Minibinder variants against the Acrocarpospora DUF5318 domain-containing protein

Target sequence: MWSQRAVVDYGLAKRAAIQSIRSGHVESRDVCDAHPYLLRAARTLGEPTDYGCPICERRNVTHVTYVYGDELGRSAGRVKASSDLAEMAHEYEEFRVYVVEVCQGCGWNHLAVSFLLGTGGSLARGGLPG

Starting binder, 81 residues: GEEEYERRMERNAEIMRLIEEYVSKRGKTWEEAFEELSKRFSEEELREMAEFAEENAEIAYALLALTQVRRALRYMRRKRQ

Folding the sequences together gives this model.
Amino acid sequence: MWSQRAVVDYGLAKRAAIQSIRSGHVESRDVCDAHPYLLRAARTLGEPTDYGCPICERRNVTHVTYVYGDELGRSAGRVKASSDLAEMAHEYEEFRVYVVEVCQGCGWNHLAVSFLLGTGGSLARGGLPG
Amino acid sequence: GEEEYERRMERNAEIMRLIEEYVSKRGKTWEEAFEELSKRFSEEELREMAEFAEENAEIAYALLALTQVRRALRYMRRKRQ
Repeated sequence: MWSQRAVVDYGLAKRAAIQSIRSGHVESRDVCDAHPYLLRAARTLGEPTDYGCPICERRNVTHVTYVYGDELGRSAGRVKASSDLAEMAHEYEEFRVYVVEVCQGCGWNHLAVSFLLGTGGSLARGGLPG
Repeated sequence: GEEEYERRMERNAEIMRLIEEYVSKRGKTWEEAFEELSKRFSEEELREMAEFAEENAEIAYALLALTQVRRALRYMRRKRQ
């Protein structure tokens, strides 16, 4: 596994959002609002999970992985699988990964985790004058 | 042109960074995070961000920011009504 830095775990925020829905403070339609492009990504590029959708409880959620970084520019694509991240982590100095859980049935979606990858901070090989 | 595009995309990135800070460092709920966003951006600014992000939703980061901005706008409207 690559060395992940600056990891953000959205689990506490997710649990709070679910509790707000179950208490009636937030309507489920306000969190089952997946954008059509996100649903398309989940269908074509998503990675299945064993976790049930916390809202509809009829399907497992899918993970969709997105990347962002200055070196990636406008041509930054969606990362489809962990093997794509490994290759990118050796190519770019720094980029951030966002993993989103998505229910293709009801449109629930929530950030799961984000983290930095890349060669940045790796100075083990000292440069020699060329 | 391209400088304006990059500036607007950076505003979307700022939204994601603020949310990450509040969620990861302060343990805030989504409603609390949206309340903090409303202190930094007017409703009109958030609408502009949402319009830009929608026009660029095929770009991964714009899509993620759009989701949060729309939820923030819904929060602000419900708080008023």

The site combines an aromatic surface, including target Tyr37, Tyr66, Tyr68 and Tyr98, with an acidic patch at Asp30 and Asp33 and a positive charge at Arg96. All structures here are computed, so every binding effect is a prediction rather than a measurement. Each variant is compared with the baseline, the best design up to that point.

S24G removes a first-helix side chain that rests against target Val8. Predicted affinity improves greatly over the starting design, and this variant becomes the baseline. Gly24 only grazes target Val8 and Tyr10, and the binder loses contacts elsewhere with Tyr10 and Tyr98, so the contacts do not explain the gain.

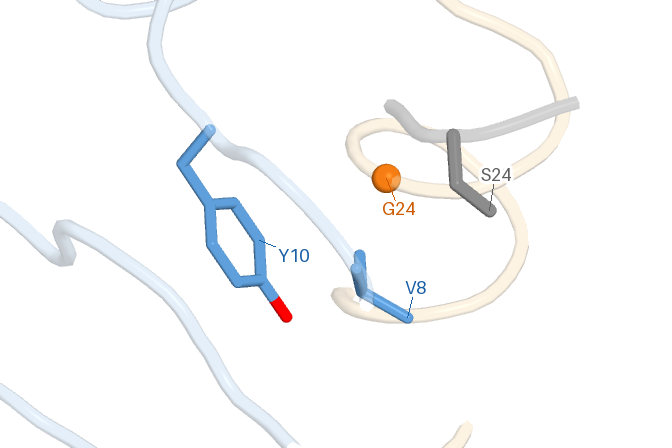
S24G beside target Val8 and Tyr10, with the old side chain gray, the new one orange and target residues blue. Each close-up shows one of several predicted models, with close polar atoms joined by dashes; the text goes by what most predictions agree on, which may be fewer bonds.

A13D puts an acid where a first-helix alanine meets target Tyr68. Owing to this swap, the modeled complex weakens, and Ala13 stays. Asp13 still lies against the ring, where partly burying a charge probably costs more than burying a methyl group.

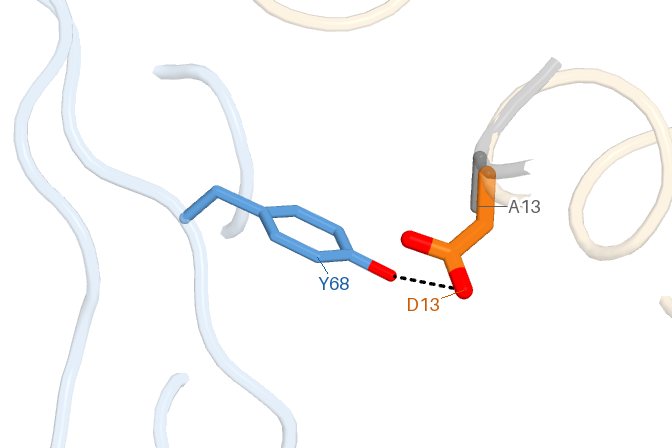
A13D beside target Tyr68.

Y5M+E20V changes two first-helix residues: Tyr5 leans on target Arg74, while Glu20 touches target Val8 and forms a salt bridge with Arg96. The binder is likely much looser than the baseline. Met5 finds no lasting partner, and Val20 contacts target Tyr10, Tyr98 and Leu111. Nonpolar contact may not repay the lost bridge, though either swap could be responsible.

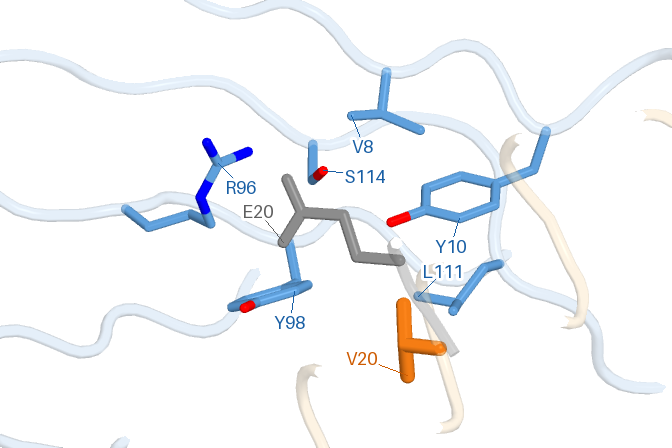
E20V among target Val8, Tyr10, Arg96, Tyr98 and Leu111.

A60L+L64Y enlarges two fourth-helix residues, Ala60 against target Tyr66 and Gly77, and Leu64 against target Tyr98. With this pair, the binder is predicted to hold the target far less firmly. Leu60 reaches target Leu38 and Val79, and Tyr64 moves to Val100 and Leu111, while binder Arg71 loses its hydrogen bond to the target Asn109 backbone. The combined bulk may disturb how the helix sits.

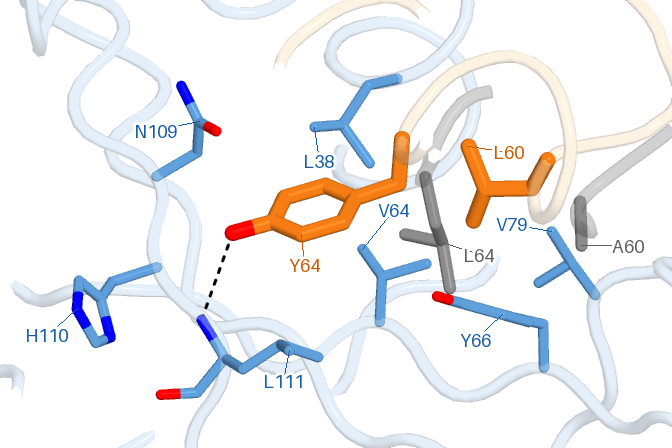
A60L+L64Y with target Leu38, Tyr66, Val79 and Leu111.

R71A+R74A trims two fourth-helix arginines. Binder Arg71 pairs with target Asp33 and hydrogen-bonds to Val31 and Asn109, and binder Arg74 pairs with target Asp30 and Asp33. As a result of the swaps, computed affinity falls sharply. Neither alanine keeps a stable contact and the binder shifts, suggesting that the arginines together anchor it at the acidic patch.

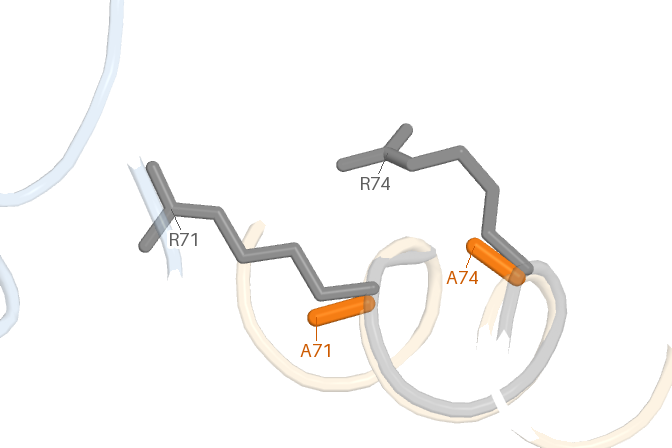
R71A+R74A, with the old binder laid onto the new pose.

A57H replaces an alanine that touches target His35 from the loop before the fourth helix. Predicted affinity is diminished versus the baseline. His57 lies against both target His35 and Tyr37, so the contacts offer no clear reason for the loss.

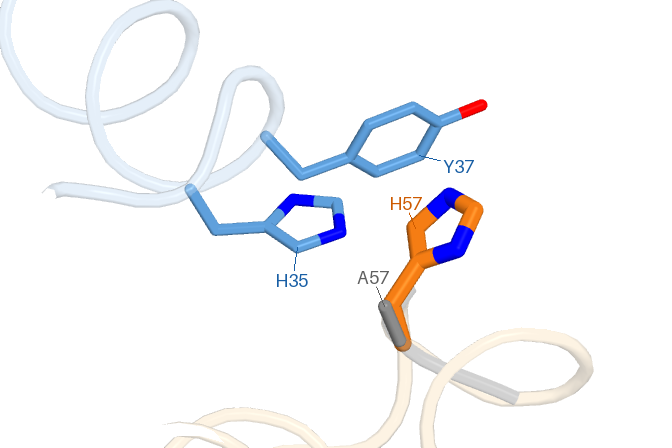
A57H beside target His35 and Tyr37.

I59G removes a side chain in the same loop that only brushes target Gly77. After this swap, the modeled complex stays about as stable as before, and the baseline is unchanged. Gly59 skims target Ser75 and Ala76. The isoleucine apparently contributes little in this setting.

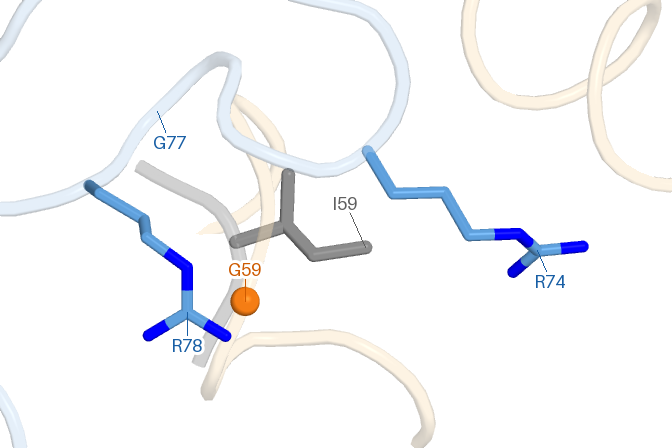
I59G near target Arg74, Gly77 and Arg78.

E20D+R71V shortens the acid paired with target Arg96 and replaces the arginine bonded to target Val31, Asp33 and Asn109. This binder is likely far looser than the baseline. It cannot be placed reliably on the target. Aspartate may fall short of its partner and valine cannot make the arginine's polar bonds, but the two effects are not separated.

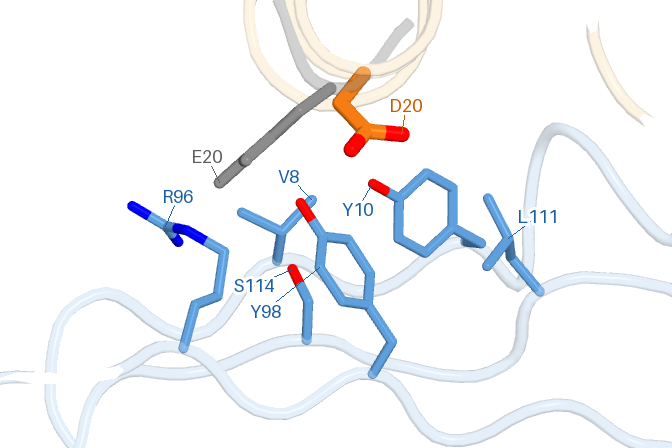
E20D laid onto the earlier design's pose, near target Val8, Arg96 and Tyr98.

R71L changes only the arginine that links target Val31, Asp33 and Asn109. With leucine there, the binder is expected to hold the target much less firmly. No dependable binding arrangement emerges. This single swap suggests that the position needs arginine's charge and hydrogen-bond donors, which a nonpolar side chain cannot supply.

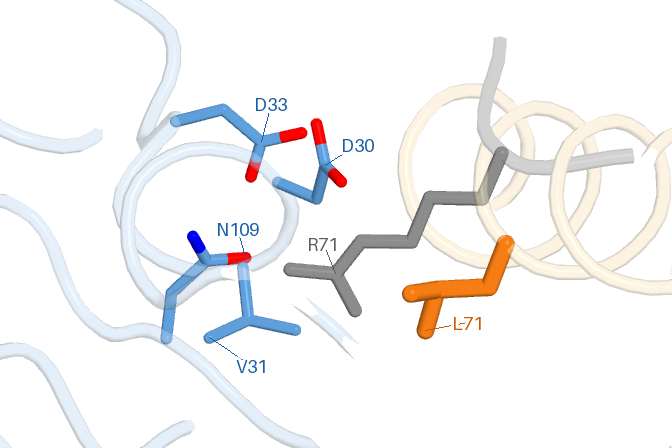
R71L with target Asp30, Val31, Asp33 and Asn109.

A60D+Y61I alters the start of the fourth helix, where Ala60 meets target Tyr66 and Gly77, and Tyr61 meets target Tyr68. As a result, predicted affinity increases, and both swaps join S24G in the baseline. Asp60 hydrogen-bonds to the backbone of target Val67 and Arg78, while Ile61 contacts both Tyr68 and Tyr98. A carboxylate suits backbone amides and a branched hydrocarbon suits aromatic rings, so either or both may help.

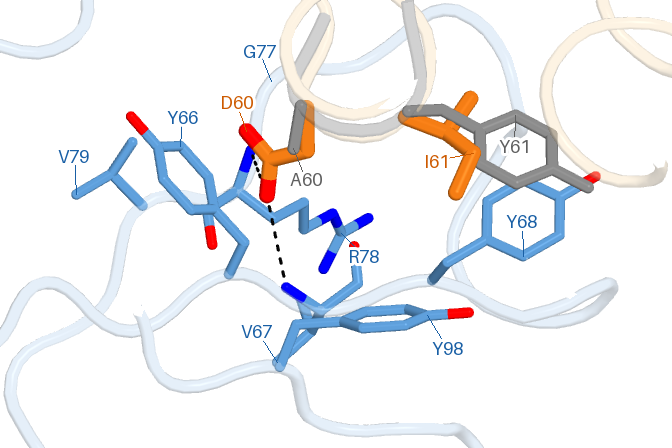
A60D+Y61I among target Tyr66, Val67, Tyr68, Arg78 and Tyr98.

A57V+R74P replaces the loop alanine, now against target Tyr37, and the binder arginine that bridges target Asp30 and Asp33. Predicted affinity is greatly diminished versus the new baseline. The binder's placement becomes uncertain. Proline removes the charge and may distort the helix, making it the likelier cause, although valine is not tested alone.

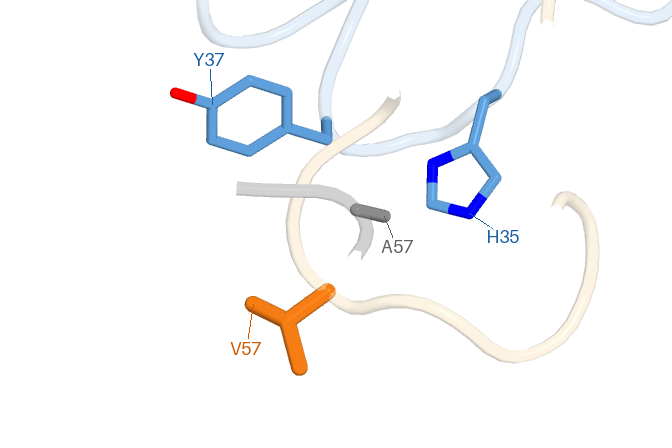
A57V beside target His35 and Tyr37.

R40E+I59Y changes binder Arg40, on the second helix with no regular target partner, and Ile59, which now rests on target Arg74 and Ser75. Owing to the pair, the modeled complex weakens. Tyr59 makes a backbone-to-backbone hydrogen bond with target Arg78, but binder Asp60 loses its hold on target Tyr66 and Val67. The ring may displace its neighbor, though the charge reversal could also matter.

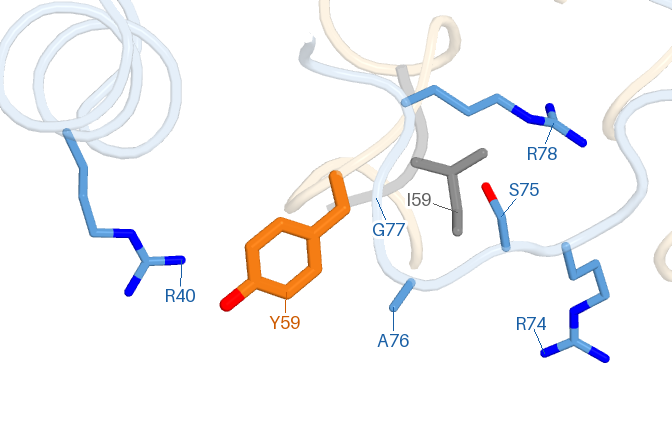
I59Y beside the target loop from Arg74 to Arg78.

A57I puts a larger, branched side chain in place of the alanine touching target Tyr37. The binder is likely on par with the baseline, which keeps Ala57. Ile57 contacts target His35 and Tyr37, as histidine does on the earlier baseline. Added bulk alone therefore seems neither useful nor harmful, and an aliphatic group may fit more easily than a polar ring.

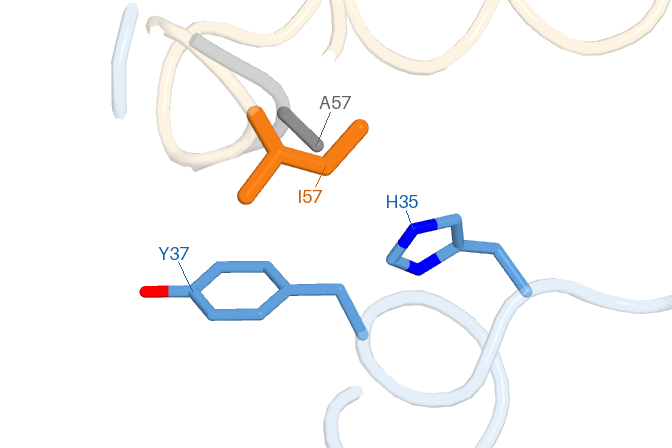
A57I beside target His35 and Tyr37.

E20W exchanges the glutamate paired with target Arg96 for a large aromatic residue. With this swap, the binder is predicted to grip the target far less firmly. The model yields no trustworthy placement. Loss of the salt bridge, perhaps with crowding, is a plausible reason, and it fits the poor showing of the pairs containing Val20 or Asp20.

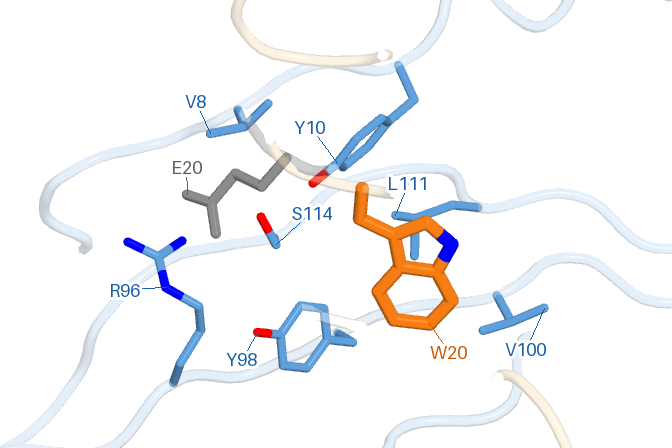
E20W among target Val8, Tyr10, Arg96 and Tyr98.

I61E introduces an acid where isoleucine lies against target Tyr68 and Tyr98. As a result, computed affinity drops steeply. Glu61 still touches Tyr68 and gains a backbone hydrogen bond to it, but leaves Tyr98. Binder Ala13 also loses target Tyr68, and Asp60 its bond to target Val67. This aromatic patch probably accommodates a charge poorly.

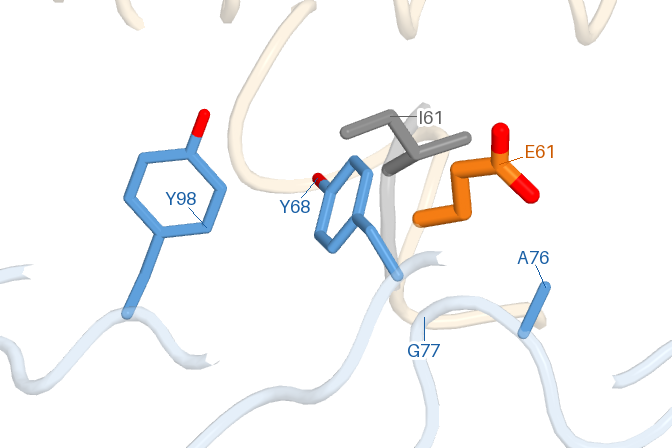
I61E with target Tyr68, Ala76, Gly77 and Tyr98.

A57Y+R78H replaces the alanine beside target Tyr37 and binder Arg78, which forms a salt bridge from the fourth helix to target Asp30. Predicted affinity is far below the baseline's. Tyr57 contacts target His35 and Tyr37, while His78 hardly reaches Asp30. Both the lost bridge and a ring at position 57 may contribute.

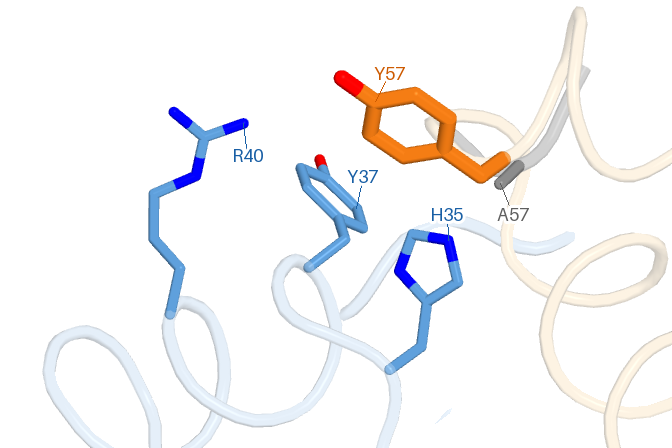
A57Y near target His35, Tyr37 and Arg40.

E6R+E10R reverses two first-helix charges: Glu6 grazes target Arg74, and Glu10 hydrogen-bonds to target Tyr68. The modeled complex remains about as stable as before, and the baseline stands. Neither arginine settles against the target, suggesting that these positions are peripheral and the Glu10 bond is dispensable.

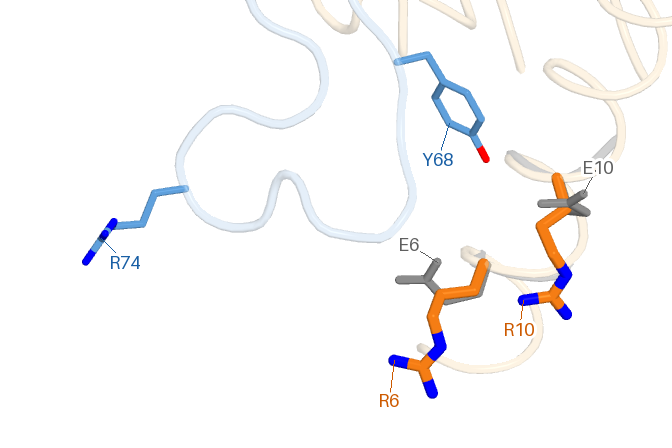
E6R+E10R near target Tyr68 and Arg74.

The best design overall is S24G+A60D+Y61I, predicted to bind far better than the start: GEEEYERRMERNAEIMRLIEEYVGKRGKTWEEAFEELSKRFSEEELREMAEFAEENAEIDIALLALTQVRRALRYMRRKRQ

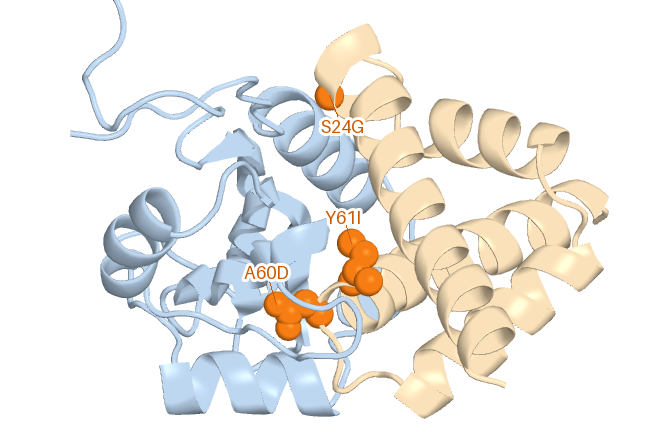
The final complex, with the target pale blue, the binder pale orange and the side chains changed by S24G+A60D+Y61I as orange spheres.

The predictions favor a binder that matches the target's charges while covering its tyrosines with nonpolar side chains. Arginines at binder positions 71, 74 and 78 serve the acidic patch at target Asp30 and Asp33, with the most direct evidence for Arg71. Position 20 is best as glutamate, facing target Arg96. On the aromatic surface, the favored arrangement is a small Ala13 and a nonpolar Ile61, accompanied by Asp60 bonding to the target backbone. Binder Met16, Leu63 and Leu64 complete that cover, although none is varied alone. Glycine is strongly preferred to serine at position 24, for reasons the contacts leave open.

The predictions disfavor removing the salt bridges, placing acids at binder positions 13 or 61, enlarging 60 and 64 together, and putting histidine at 57. Isoleucine at 57, glycine at 59 and arginines at 6 and 10 are tolerated where tried, with no expected gain in binding.